# Editing a minibinder against a Streptomyces histidine kinase

The target was a Streptomyces histidine kinase, or possibly one domain of it.

Target sequence: MTVPDSYPGHNSFPGQGSYSGRESSTGRESSGGREAHPSLNAEIHDLGTHWRQLVQNWVARRNYHTVHDTVSVSLRFDLPEAGRMVTVRFMTTKRLLVAFATDGHFLRQDQLAMAAAASNAWNTEQLIPMLSVWDVRGPRPCLAGVCDLPLTCRITQADFDALANDWVERARQMFSRCHQVFKL

Starting binder: DDDDEIKLLIYIFLFENYMEEAKEEGADNKEARRAIRRFFKEAIKNAPPRRKKELRRQKKRLLRLFEN

Structure prediction before any mutation:
């Protein structure tokens, strides 16, 4: 596979330590008494404060197997052509909402070069999720994708739903391509 | 340092997914619990202080998956 000689500079791959986070807390007070309305999709939410509710509202209208814990919301869906399940997990770092994706498929040592090539092809063609091989020196290397959005983002429920739908569809396409085109 | 936090969280995400699949495949409970303790000992050691309490909670939850 031939990689183009020129491309826009990218500093953000999974596994690359390019972020130096400085926490910025907003002083917006929340007593929990402000309206928890069935607010119309036009209401603008501070993502840092409301990300879990945004995710929960989105998954409630979907037919996913979901798991909720105190720090994350996870969902799983079938990738029938590969006979696998894709897991997507939403959670936060100090500054980001992140969505991690994996199809749970462990790579053999003789597949690692192909997995790296598949990751590069996806990343340069589609940009997100950022795909990479994880745990390369460990016993169970596998592919994982990462999407993120700054917690300082302000967003409506409708726009969040569109974003989340897009992220999940991209994750589906990503692992389908890895399986069907790259035999991973 | 968000980069380090993301790396830690991906590592935990992948491990938990692996253990959940291992449970579905009938992994030996004693070996699974040993692997979970070993993994979370290292993960908690390397985690930022604000994550340690939640990681201990996640460890306990995953151990319960293999309690019979």
């Amino acid at each position: 596979m031939t990689v183009p000689d020129s491309y826009p500079g990218h500093n953000s791959f999974p596994g690359q330590g390019s972020y130096s986070g400085r926490e910025s807390s907003t002083g917006r007070e929340s007593s929990g008494g402000r309206e928890a309305h069935p607010s119309l999709n036009a209401e603008i939410h501070d993502l840092g404060t409301h990300w879990r509710q945004l995710v929960q509202n989105w998954v409630a209208r979907r037919n996913y197997h979901t798991v909720h814990d105190t720090v994350s919301v996870s969902l799983r869906f079938d990738l029938p052509e590969a006979g696998r399940m894709v897991t997507v997990r939403f959670m936060t770092t100090k500054r980001l909402l992140v969505a991690f994706a994996t199809d749970g498929h462990f790579l053999r040592q003789d597949q690692l070069a192909m997995a790296a090539a598949a990751s590069n092809a996806w990343n340069t063609e589609q940009l997100i999720p950022m795909l990479s091989v994880w745990d390369v020196r460990g016993p169970r290397p596998c592919l994982a994708g990462v999407c993120d959005l700054p917690l300082t983002c302000r967003i409506t429920q409708a726009d969040f739903d569109a974003l989340a739908n897009d992220w999940v569809e991209r994750a589906r396409q990503m692992f389908s391509r890895c399986h069907q085109v790259f035999k991973l | 340092d968000d980069d380090d936090e993301i790396k830690l969280l991906i590592y935990i995400f992948l491990f938990e997914n692996y253990m959940e699949e291992a449970k579905e495949e009938g992994a030996d409970n004693k070996e699974a619990r040993r692997a979970i303790r070993r993994f979370f000992k290292e993960a908690i050691k390397n985690a930022p202080p604000r994550r340690k309490k939640e990681l201990r909670r996640q460890k306990k939850r995953l151990l319960r998956l293999f309690e019979n």

Every structure and every effect of an edit described here was predicted by computer rather than measured.

1. With I6->N/Y11->V, the first candidate was predicted to be a far poorer binder than the starting sequence, which remained the working design. On the binder's first helix, I6 had rested against target T93, V98 and F100, and Y11 against target D135. The candidate could not be placed reliably on the target. A polar asparagine may have suited the greasy patch around V98 and F100 badly, though the loss of the tyrosine could also have mattered.

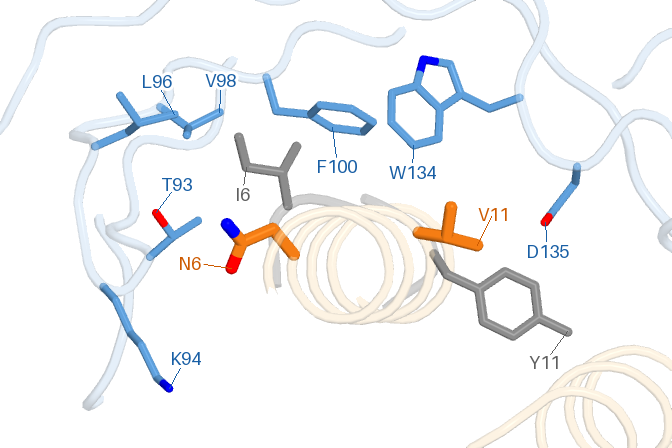
I6->N/Y11->V near target V98, F100 and D135, with old side chains in gray, new ones in orange and target residues in blue. In every panel, a dashed line is a polar contact in that particular model; some don't hold up in repeat predictions, and the text doesn't count them.

2. The D3->W/I10->W/R51->Q candidate's predicted engagement with the target faded sharply, leaving no trustworthy binding position. Binder I10 had sat against target F100 and W134, where tryptophan may have been too bulky. The edits also replaced R51, which had hydrogen-bonded to the backbone of target T92, and D3, which had only grazed the target.

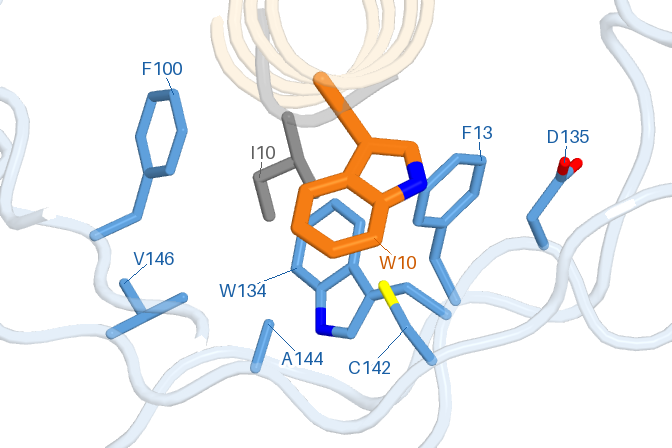
I10->W among target F100, W134, A144 and V146.

3. All told, D1->Y/E21->D/E54->S was expected to bind far more weakly, and its placement was uncertain. Binder D1 had made no lasting contact, and E21 had just brushed target G104. On the third helix, E54 had hydrogen-bonded to target T70 and touched V71, despite the like charge of nearby D69. These modest contacts did not readily explain so large a loss.

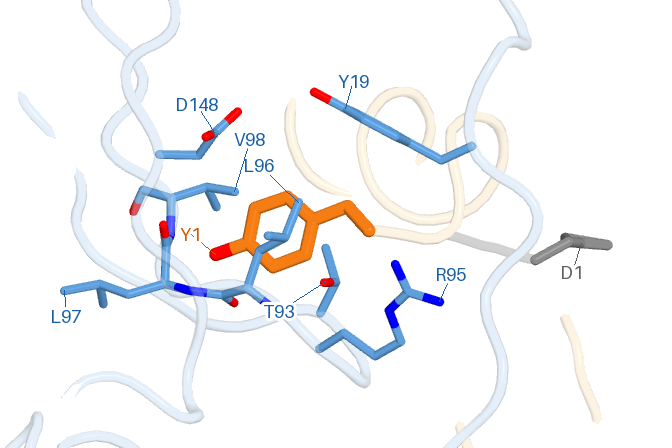
D1->Y, overlaid on the earlier design's pose, with target T93, R95 and D148.

4. D2->S/E54->K/R61->W likely made a much poorer binder than the working design, with no dependable model of the complex. Two salt bridges depended on the replaced residues: binder D2 to target R95, and binder R61 to target D69. Neither serine nor tryptophan carries the charge to sustain them, and a lysine near D69 apparently did not compensate.

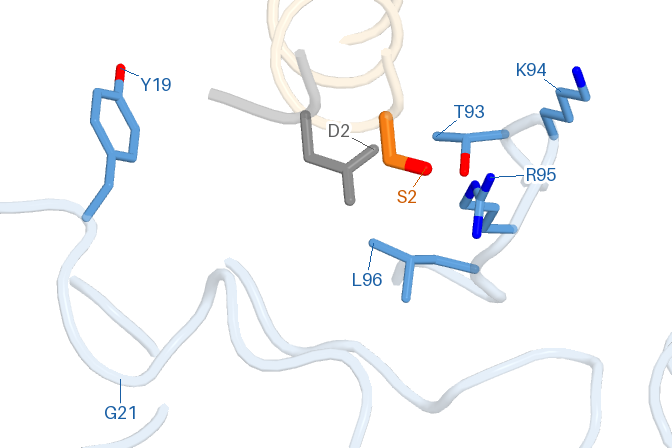
D2->S beside target T93, K94 and R95.

5. With E24->Q/A35->E/R57->E, predicted engagement intensified, and this candidate became the working design. On the binder's second helix, A35 had made no regular contact, whereas the longer, negative E35 formed a salt bridge with target R140. Binder position 24 gave up its bridge to target R76, and position 57 stayed off the interface. The new charge pair was a plausible source of the gain, but it was never tried alone.

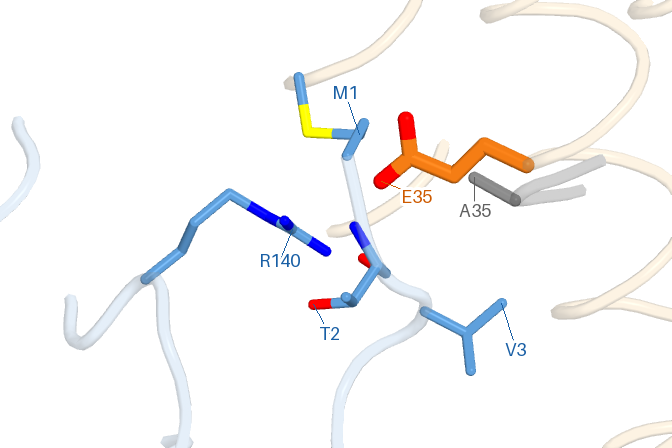
A35->E beside target R140.

6. Overall, D3->P/I10->L/L14->V was predicted to bind more weakly. Binder L14 had touched target T102, W134, C142 and A144, but the shorter valine reached only C142. Binder L10 kept target F100 and W134 while losing V146, and position 3 remained out of contact. The hydrogen bond from binder N17 to target T87 also disappeared. Thinner packing against the target's strands probably contributed to the decline.

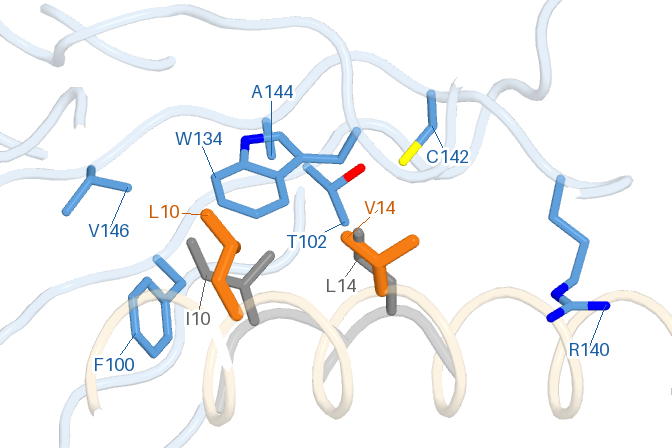
L14->V and I10->L against target F100, T102, W134 and C142.

7. E5->H/Y18->L/E42->K gave what was computed to be a far poorer binder, one with no settled position on the target. Binder E5 had hydrogen-bonded to the backbone of target K94, and the ring of Y18 had lain against target F106 and R140. Disturbing either could have been costly. Binder E42 had had no steady partner on the target.

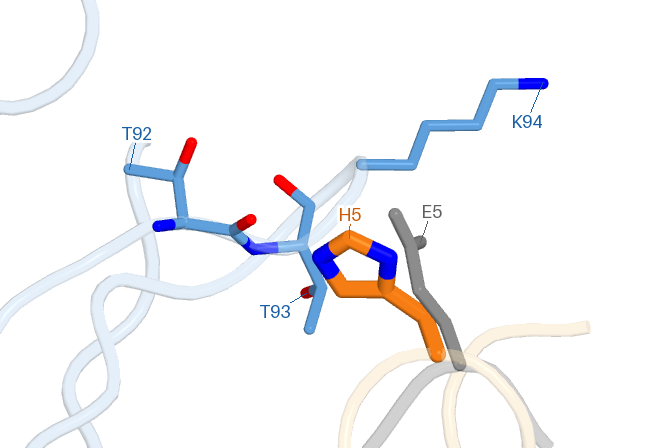
E5->H, overlaid on the earlier design's pose, with target T92, T93 and K94.

8. The L14->F/E20->Q candidate's modelled engagement fell steeply, and no convincing complex emerged. Binder E20 had only skimmed target R76, while L14 had nestled between target T102, W134, C142 and A144. A rigid phenyl ring may not have fitted there. Together with the valine result, this hinted at a site suited to leucine's size and shape.

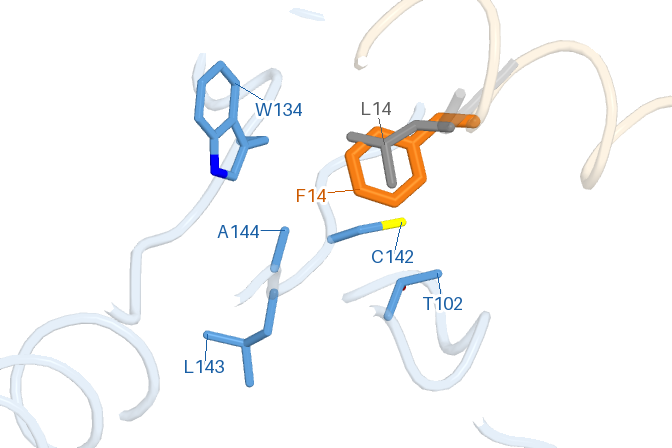
L14->F among target T102, W134, C142 and A144.

9. Taken together, E16->R/Y18->F was expected to weaken binding greatly, and the candidate's position was unresolved. Binder E16 had formed a salt bridge with target R89, so arginine presumably turned attraction into repulsion. Position 18 kept its ring but lost its hydroxyl, an effect that could not be separated from the charge reversal.

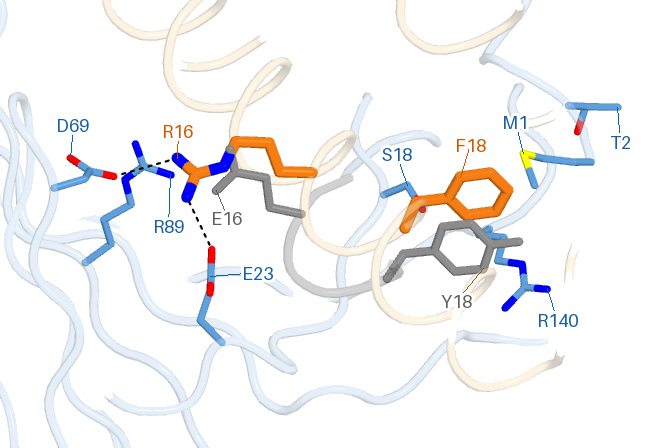
Y18->F and E16->R with target R89 and R140.

10. D2->Y/I10->H/E54->W likely produced a far poorer binder than the working design, again without a reliable placement. The edits removed the charge that had paired with target R95, put a polar ring where isoleucine had met target F100, W134 and V146, and added bulk by target V71. Any of them could have contributed.

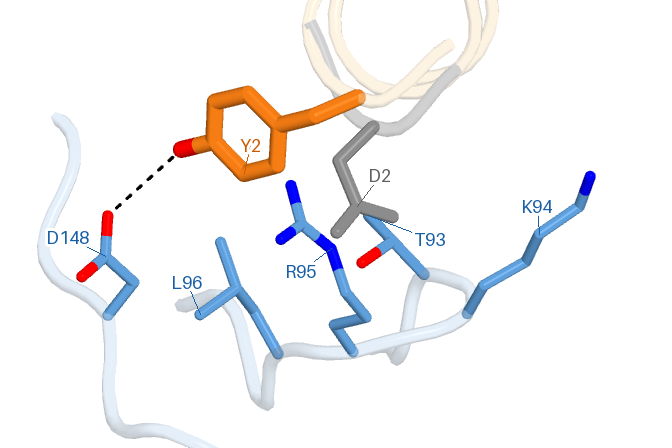
D2->Y near target T93, R95 and D148.

11. The I10->E/Y11->D/N46->K candidate's predicted engagement remained about steady, and the working design was kept. Binder E10 retained target F100 but lost W134 and V146. Binder D11 hydrogen-bonded to target W134, replacing tyrosine's packing against W134 and D135, while K46 stayed off the interface. The new bond may have offset the lost packing. In this combination, at least, position 10 did not have to be hydrophobic.

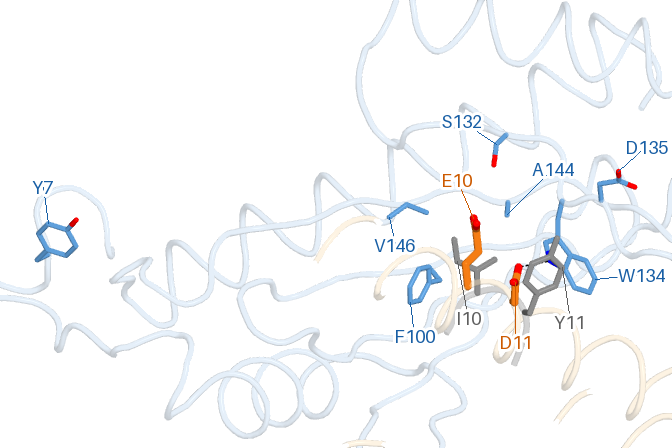
I10->E and Y11->D near target F100, W134 and D135.

12. All told, L9->S/R50->H was predicted to bind much more weakly. Binder S9 still touched target M91 and F100, but H50 scarcely reached target K94, on which the arginine had leaned. The binder shifted, and its E5 and R51 lost their hydrogen bonds to the target backbone. Small, polar serine probably covered the hydrophobic surface less well, even with the same neighbors.

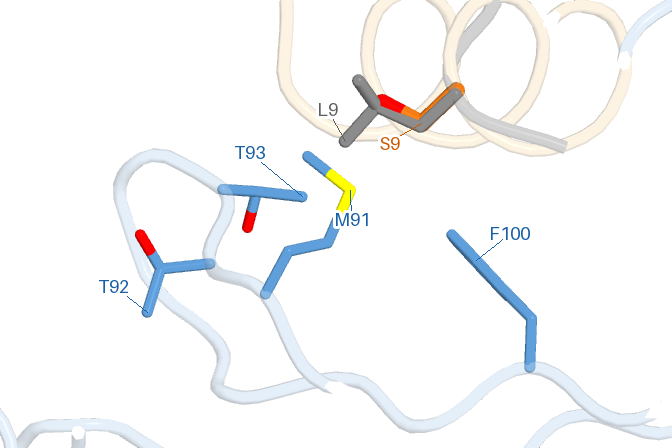
L9->S beside target M91 and F100.

13. I6->A/L9->F yielded a far poorer predicted binder. Alanine lost target F100 and only brushed T93 and V98, while binder F9 kept target M91 but also lost F100. The binder moved, breaking the hydrogen bond between its N17 and target T87. Enlarging one hydrophobic side chain apparently did not make up for shrinking another a helical turn away.

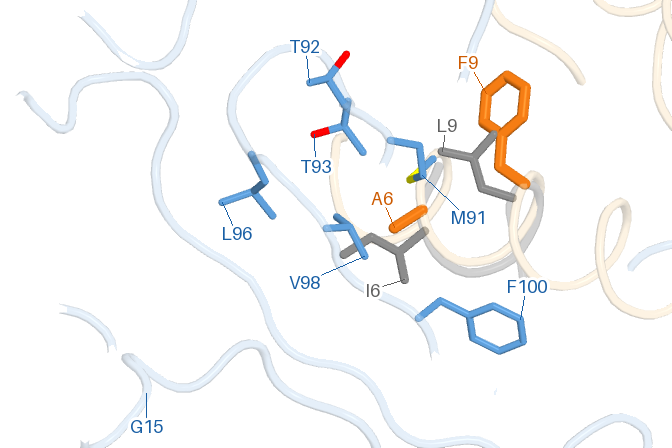
I6->A and L9->F against target M91, T93, V98 and F100.

14. With D2->Y/I10->M/Y11->E, modelled engagement strengthened, and all three edits entered the working design. Binder Y2 left target T93 and R95 to lie against H10 and hydrogen-bond to D148. Binder M10 held target F100 and W134 and exchanged V146 for A144, while E11 kept contact with W134. Flexible methionine may have fitted this aromatic surface well, although no single edit could be credited.

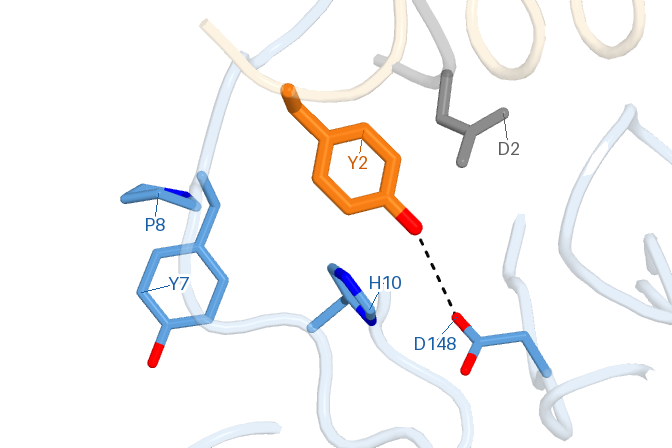
D2->Y with target H10 and D148, the old binder overlaid on the new pose.

15. On balance, Y2->D/R50->Y was expected to bind about as well as the working design, and it was not carried forward. Binder D2 traded target H10 and D148 for its former hydrogen bond to T93 and salt bridge to R95. Binder Y50 rested on target K94, as arginine had. Position 2 seemed to have two workable sets of partners.

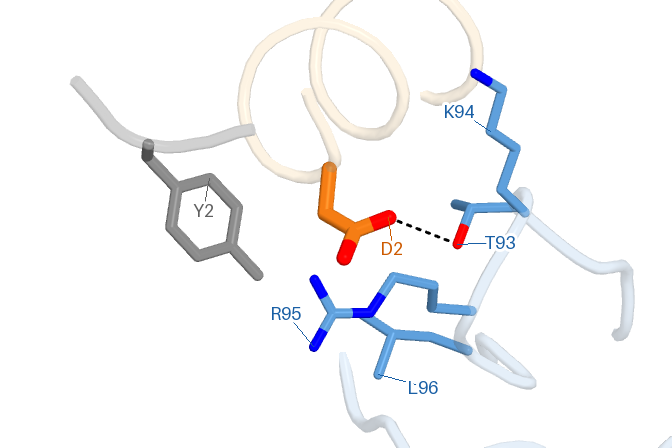
Y2->D with target T93, R95 and L96, the old binder overlaid on the new pose.

16. Y2->D/L14->G/N17->V likely made a much poorer binder. Binder D2 rejoined target R95, and V17 touched target T87 and T102 without asparagine's hydrogen bond. G14 kept none of leucine's contacts, the binder shifted, and its E11 lost target W134. Glycine was the natural suspect, since it leaves a gap at the interface and tends to destabilize helices.

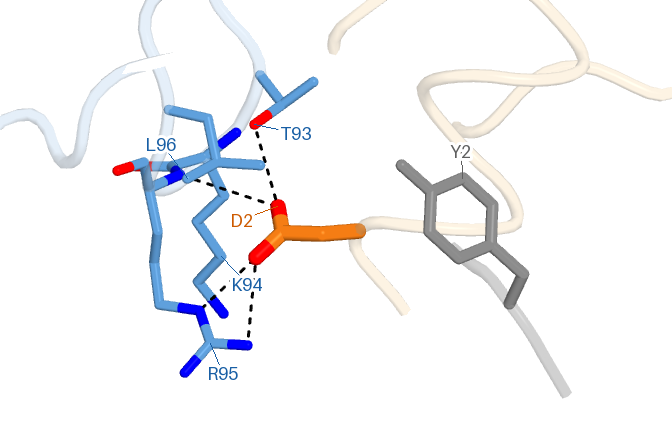
Y2->D near target T93, K94 and R95, the old binder superimposed on the new pose.

17. The Y2->D/N17->I candidate's predicted engagement intensified, and both edits were kept. Binder D2 recovered its salt bridge to target R95 and hydrogen-bonded to T93 and the backbone of K94 and R95. Binder I17 gave up the hydrogen bond to target T87 but fitted against T87, T102 and F106. Nearby, binder F15 gained target R140 and E21 gained F106, although L14 lost C142. Extended hydrophobic packing plausibly helped, but the isoleucine was never tried by itself.

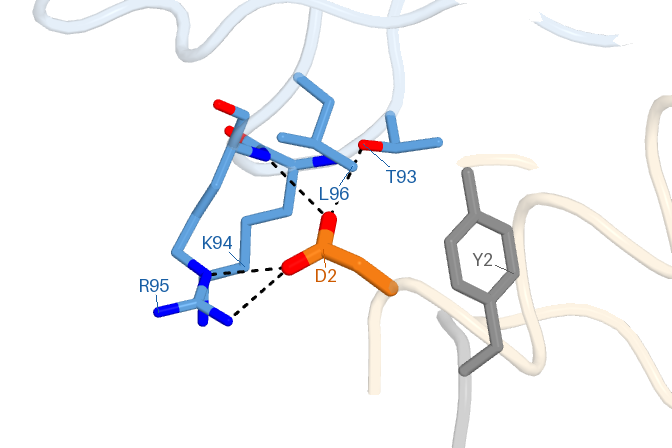
Y2->D beside target T93, K94, R95 and L96, with the old binder laid over the new pose.

Candidate 17 was the best design overall and was predicted to bind far better than the start. It carried I10->M/Y11->E/N17->I/E24->Q/A35->E/R57->E.

Final binder: DDDDEIKLLMEIFLFEIYMEEAKQEGADNKEARREIRRFFKEAIKNAPPRRKKELREQKKRLLRLFEN

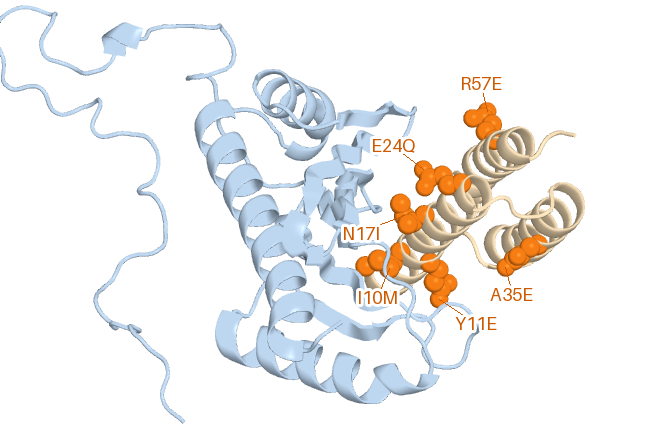
The final complex, with the target in pale blue, the binder in pale orange and side chains that differ from the start as orange spheres.

For this target, the predictions favored a helix laying a hydrophobic face across the strands around target F100, T102 and W134. Binder I6, L9, M10, F13, L14 and I17 supplied that face, with aromatic Y18 reaching target F106 and R140. Medium-sized nonpolar side chains fared best at positions 6, 9 and 14. Position 10 was more tolerant, and F13 was never varied.

Around that core, the predictions favored complementary charges: binder D2, E16, E20 and E35 opposite target R95, R89, R76 and R140, respectively, and binder R61 opposite target D69. Tyrosine was a workable alternative at position 2, and binder E5 and R51 added hydrogen bonds to the target backbone.

They disfavored candidates that put a small or polar residue at binder position 6 or 9, resized L14, introduced rings at 9 or 10, reversed the charge of E16, or replaced Y18 or E54. Because edits always came in groups, each of these warnings remained an inference.